The target is the FMN-dependent NADPH-azoreductase from Afipia.

Target sequence: MAAVKILVIPGSVRESAADVRLAAAIVKEIALADHEATRISLADFALPLHEDGESTTPSVALDLKRMIGAHHAVMLVTPERHALPPPLLLNALDWLASVRERNEPPQHAFRGKPFAIASISERADGIYAAVTLRQMLTAGFGAEVIAPQLIVARGNDAFDRMDRLQDDNEFAGMQALVRALIDAAQRMM

Starting binder: MTEKEKEIIRKSKEAFKDFIKKLKQAFKKYVRRLEEGDISPEDAFFRYLNEVETALIQLVKRLERAV

Computed backbone of the complex, before any changes:
């Protein structure tokens, strides 16, 4: 079977951020599983704040939509900011929900491929950003979000010097999440 | 040259091009981390080495698939 292409989107743009480290660990796991990952930075997609009734679609919103369209699955990796995903990520998702090309149905960017959620927080019970994204993606956009998710605690302290997750359960959870997303993508290909 | 050999060469060239792109990106991230100043230069360097390792894994896997 051809390699699954997974788009990995961290919510932070600072390259030292904990969710960027988690995204790097996930990219490595996808590669070790003999599949392909593309990690992007939302800094490369300078989107204005989304407003209802916007008549002009920024070219970068179309670029992001087409990037998603070129991949078989999407891995969203979010930090927790005041119990929420960062505004930058929420705004990007809002634009993706509104972008349409020609005769596409609404929210086309979110259709026909699986989405997965990984979250990293300072708190052990840091599930809130993941719950928010799951609700937004499923109820809001009609996306297929796989049931497993990854919650990593302790922020930057979760990693060793080489960006490996130190907790065996979190590491196994990351491997299981990647496997589940690959399997879901293969069923929908 | 056979059609199979032509396809191996094409896929291998694509894999190597992608590898070089990923190496450039890894170095840019290393520089950004140094500029951000949130982590030590030593930690930034080890993260760079980890990203180089990941790019190499991807290259090897793609070359293996091309054969």

All structures and mutation effects below are computational predictions, not measurements.

## Leu49Gln

Relative to the starting binder, the first parent, Leu49Gln is predicted to bind far worse. Leu49, in binder helix 2, only grazes target Met162, yet the mutant cannot be placed reliably on the target. So faint a contact does not explain the loss; perhaps a polar side chain disturbs the binder's own packing. Leu49 stays.

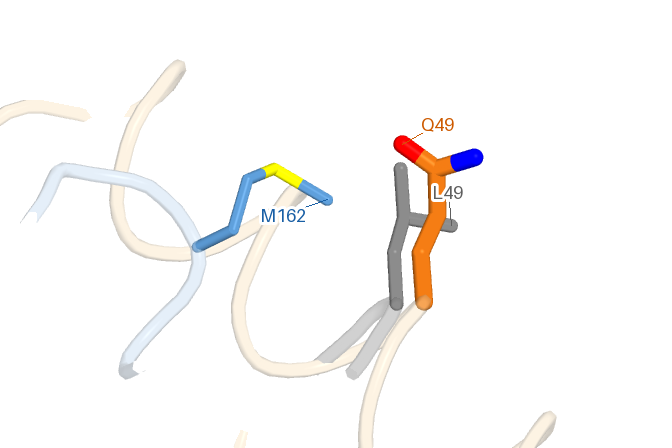
Leu49Gln near target Met162, with the old side chain gray, the new one orange and target residues blue. In every panel, a dashed line is a polar contact in that particular model; the text follows the consensus of the predictions, so the two can differ.

## Arg33Lys/Glu36Leu/Asp38Glu

For predicted binding, Arg33Lys/Glu36Leu/Asp38Glu is highly detrimental. In the parent, these residues of helix 1 and the following loop grip a target loop. Binder Arg33 and Asp38 form salt bridges with target Glu15 and Arg14, respectively, and binder Glu36 hydrogen-bonds to the backbone of target Glu15 and Ser16. The mutant has no dependable binding mode and is dropped. A leucine side chain cannot make those hydrogen bonds, but any of the three mutations could contribute.

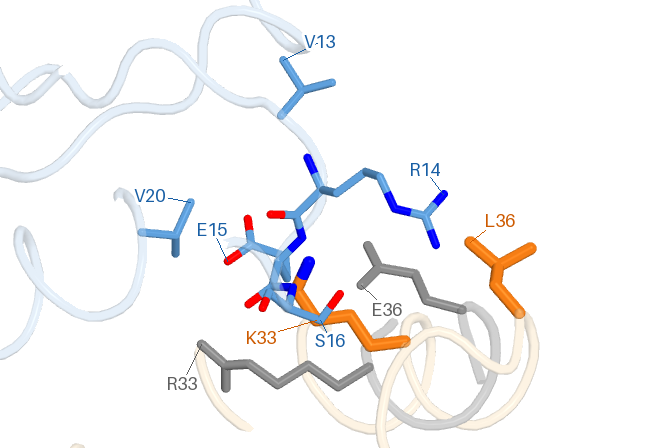
Glu36Leu and Arg33Lys laid onto the parent's pose, beside target Arg14, Glu15 and Ser16.

## Lys22Arg

The binder carrying Lys22Arg is expected to outperform the parent. Lys22, in binder helix 1, hardly reaches Ala37 on a target strand, whereas arginine hydrogen-bonds to that residue's backbone. Its longer reach and extra donors plausibly account for the gain. Binder Gln58 also shifts from target Ala31 to target Glu36. This mutant becomes the parent.

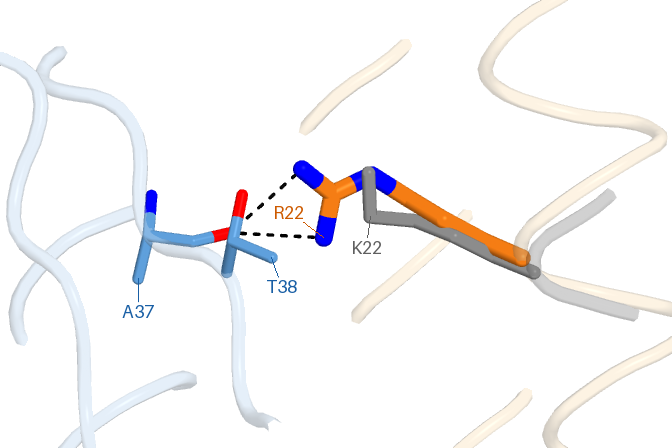
Lys22Arg with target Ala37 and Thr38.

## Glu42Trp/Thr54Asp/Arg65Phe

Compared with the parent, Glu42Trp/Thr54Asp/Arg65Phe is predicted to bind far worse. Along binder helix 2, Glu42 only brushes target Arg161, while Thr54 rests against target Val27 and Lys28. Binder Arg65 forms salt bridges with target Asp34 and Glu36. The mutant's placement is uncertain, and it is discarded. Burying a charge beside valine and losing the salt bridges are both plausible costs, not separated here.

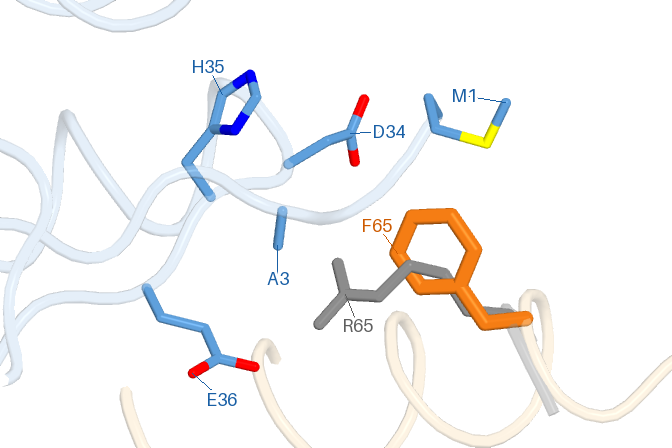
Arg65Phe with target Asp34, His35 and Glu36.

## Arg65Leu

In terms of modelled binding, Arg65Leu is strongly detrimental. Besides its salt bridges, binder Arg65 donates a hydrogen bond to the backbone of target Asp34. Leucine can do neither, and no convincing complex emerges. This suggests that the acidic patch anchors the end of binder helix 2. Arg65 stays.

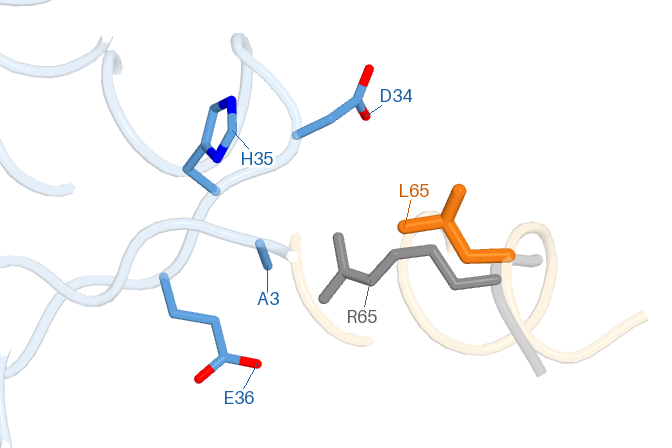
Arg65Leu with target Ala3, Asp34, His35 and Glu36.

## Ile57Trp

With Ile57Trp, the binder falls far below the parent in predicted binding. Ile57, in binder helix 2, nestles against Lys28, Ala31 and Leu32 on a target helix. The mutant finds no reliable docking position, possibly because the indole ring is too bulky to fit between the helices. It is not kept.

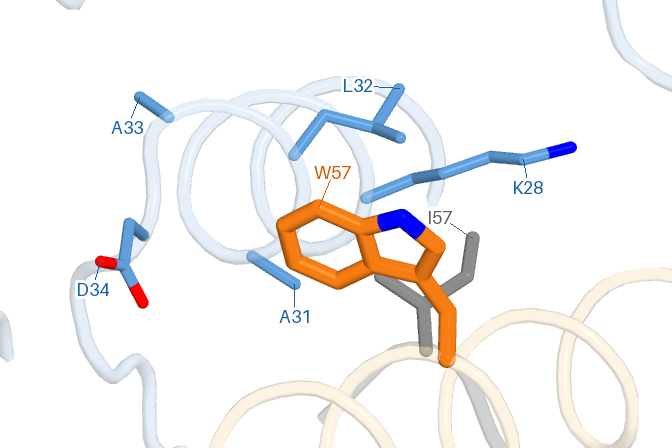
Ile57Trp laid onto the parent's pose, beside target Lys28, Ala31 and Leu32.

## Ile57Val

Relative to the parent, Ile57Val is expected to bind far worse. Valine, one carbon smaller, still touches target Ala31 and Leu32 but loses target Lys28. Since both a larger and a smaller hydrophobic residue fare badly, the site appears to need a close fit in shape. Ile57 stays.

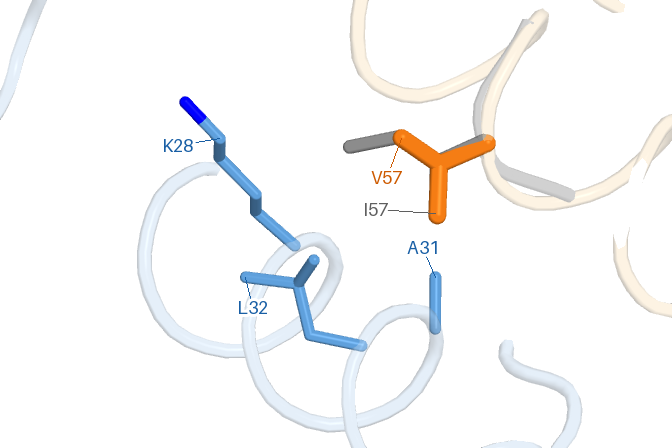
Ile57Val with target Lys28, Ala31 and Leu32.

## Arg47Gln

As far as predicted binding goes, Arg47Gln is severely detrimental. Arg47, in binder helix 2, lies against target Arg21 and Asp163, forming a salt bridge with the aspartate despite the like charge nearby. With glutamine, the complex is no longer well defined. The shorter, neutral side chain may give up both packing and charge pairing. The parent is unchanged.

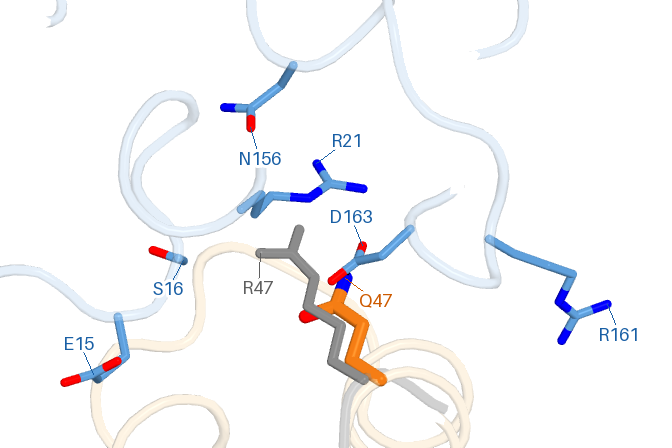
Arg47Gln with target Ser16, Arg21 and Asp163.

## Lys29Arg/Arg47Met/Glu64Leu

The binder carrying Lys29Arg/Arg47Met/Glu64Leu outperforms the parent in computed binding. In binder helix 1, Arg29 keeps lysine's contacts with target Glu15 and Arg39 and adds a hydrogen bond to the latter's backbone. In helix 2, Met47 still lies against target Arg21 and Asp163, shedding both the salt bridge and the repulsion. Binder position 64 makes no lasting target contact before or after, while binder loop residue Ile39 newly meets target Ser16.

The salt bridge at binder position 47 is thus dispensable in this combination, and methionine may supply nonpolar packing that glutamine cannot. No single mutation can be credited, and all three pass into the new parent.

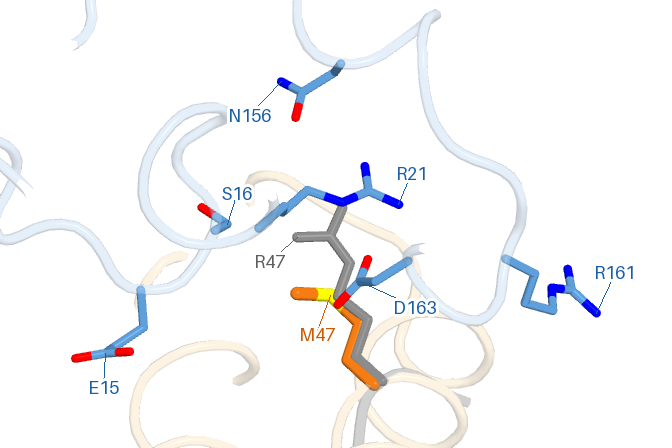
Arg47Met with target Ser16, Arg21 and Asp163.

## Phe46Tyr

Compared with the parent, Phe46Tyr is predicted to bind about the same. Either ring, on binder helix 2, sits against target loop residues Arg161 and Met162, so the hydroxyl seems to add little. Binder Glu42 gains a salt bridge with target Arg161, without evident benefit. Phe46 stays.

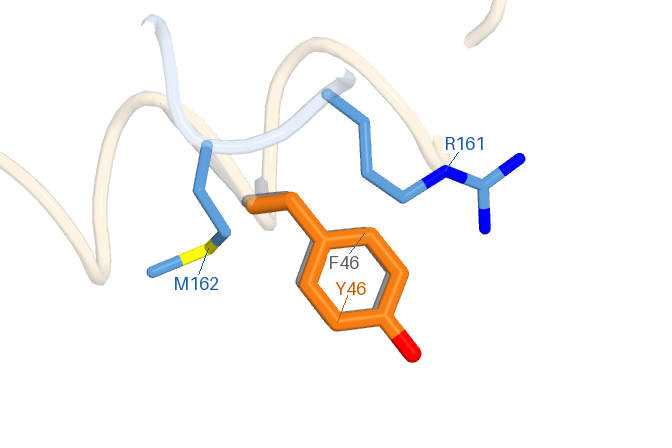
Phe46Tyr with target Arg161 and Met162.

## Arg33Asn/Glu42Gln/Arg65Asn

For modelled binding, Arg33Asn/Glu42Gln/Arg65Asn is highly detrimental. Binder Asn33 still touches target Glu15 but lacks arginine's salt bridge and backbone hydrogen bond, and binder Glu36 loses its hydrogen bonds to target Ser16. Neither Gln42 nor Asn65 holds a steady target contact. New salt bridges, from binder Arg32 to target Glu15 and binder Glu51 to target Arg39, do not compensate. Weakening two polar anchors together is a likely cause, though their shares are unknown. The mutant is dropped.

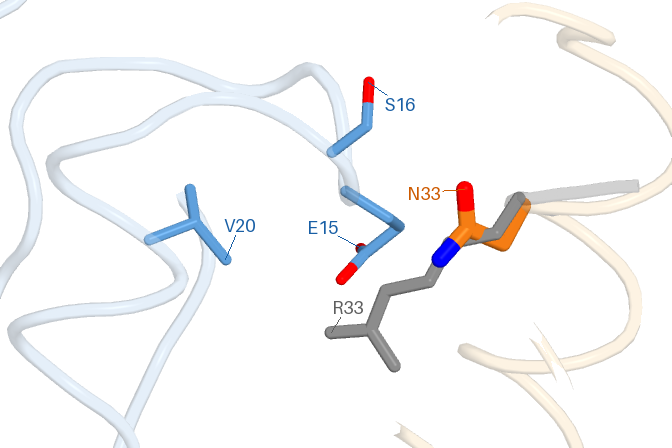
Arg33Asn with target Glu15, Ser16 and Val20.

## Gln58Phe

With Gln58Phe, the binder is expected to outperform the parent. Gln58, in binder helix 2, leans only on target Glu36. Phenylalanine keeps that contact and also covers target Val27, Ala31 and Ala37, a nonpolar patch where helix meets strand. Burying it apparently outweighs the loss of backbone hydrogen bonds from binder Arg29 to target Arg39 and from binder Asn50 to target Met162. This mutant becomes the parent.

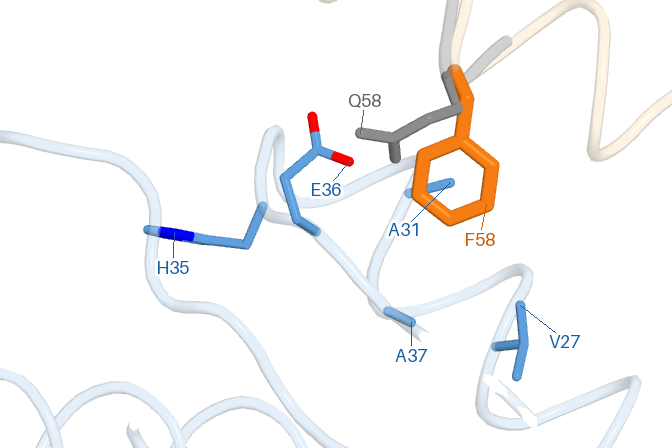
Gln58Phe with target Val27, Ala31, Glu36 and Ala37.

## Arg32Lys

Relative to the parent, Arg32Lys is predicted to bind about equally well. Both side chains, on binder helix 1, rest a positive group near target Glu15, which may explain the tolerance. Lysine adds a hydrogen bond to the backbone of target Val13, while binder Asp18 comes near the like-charged target Glu36. The parent is retained.

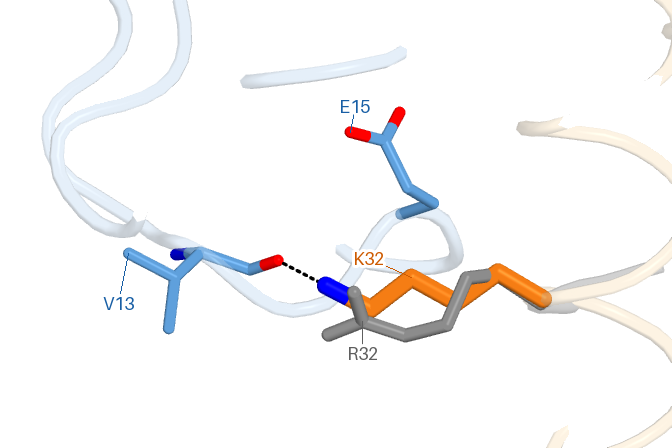
Arg32Lys with target Val13 and Glu15.

## Arg32Asn

As far as computed binding goes, Arg32Asn is neutral. Asparagine touches target Glu15 as arginine does, so neither length nor positive charge seems necessary at binder position 32. Arg32 stays.

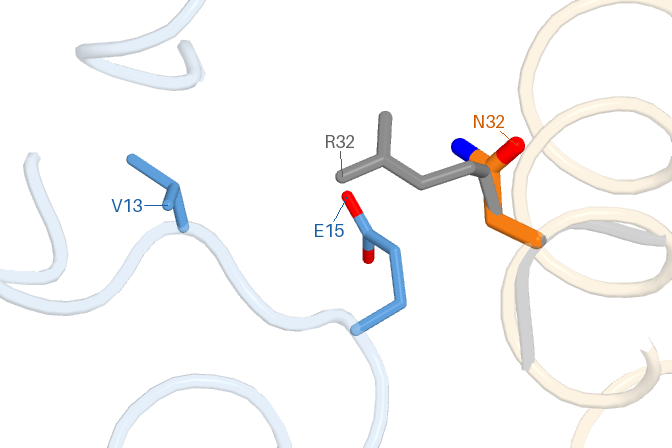
Arg32Asn with target Val13 and Glu15.

## Arg65Glu

The binder carrying Arg65Glu underperforms the parent in predicted binding. Glutamate loses arginine's bonds to target Asp34 and Glu36 and makes no lasting contact, consistent with an acid facing acids. Binder Lys61 picks up a salt bridge with target Asp34 and a hydrogen bond to the backbone of target Leu32. These may soften the loss, which is smaller than with leucine, although the parents differ. The mutation is not kept.

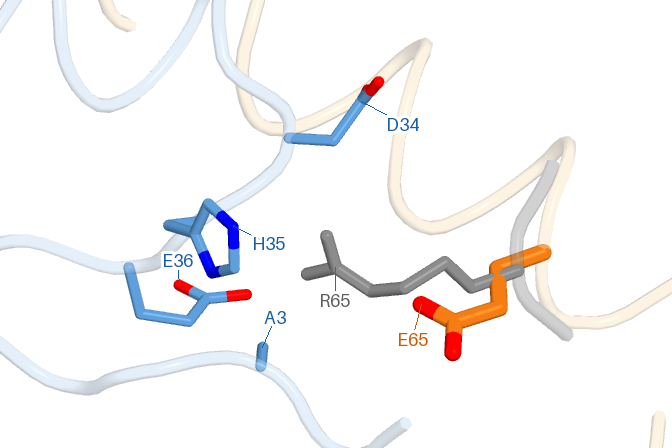
Arg65Glu with target Asp34, His35 and Glu36.

## Final design

The best design carries Lys22Arg/Lys29Arg/Arg47Met/Gln58Phe/Glu64Leu. Its interface is confidently modelled, and it is predicted to bind far better than the starting binder.

Final sequence: MTEKEKEIIRKSKEAFKDFIKRLKQAFKRYVRRLEEGDISPEDAFFMYLNEVETALIFLVKRLLRAV

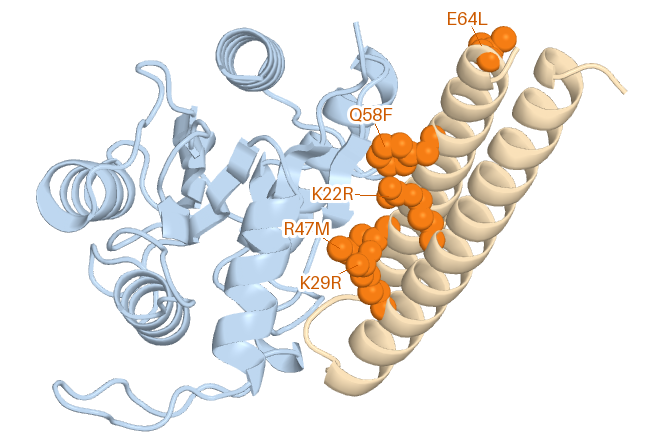
The whole final complex, with the target pale blue, the binder pale orange and side chains that differ from the start as orange spheres.

The predictions favor a closely fitted nonpolar center flanked by polar anchors. In the center, binder Ile57 fits against target Lys28, Ala31 and Leu32, and binder Phe58 covers target Val27, Ala31 and Ala37. On one side, binder Arg65 pairs with target Asp34 and Glu36, and binder Arg22 reaches the backbone of target Ala37. On the other, binder Arg33, Glu36 and Asp38 hold the target loop from Arg14 to Ser16, though they are tested only in combinations. Binder Met47 and Arg29 are likewise favored only as part of a group. Binder position 46 accepts phenylalanine or tyrosine, and position 32 accepts arginine, lysine or asparagine.

In the binder, the predictions argue against replacing Arg65, enlarging or shrinking Ile57, placing glutamine at 47 or 49, and stripping the polar contacts with the target loop.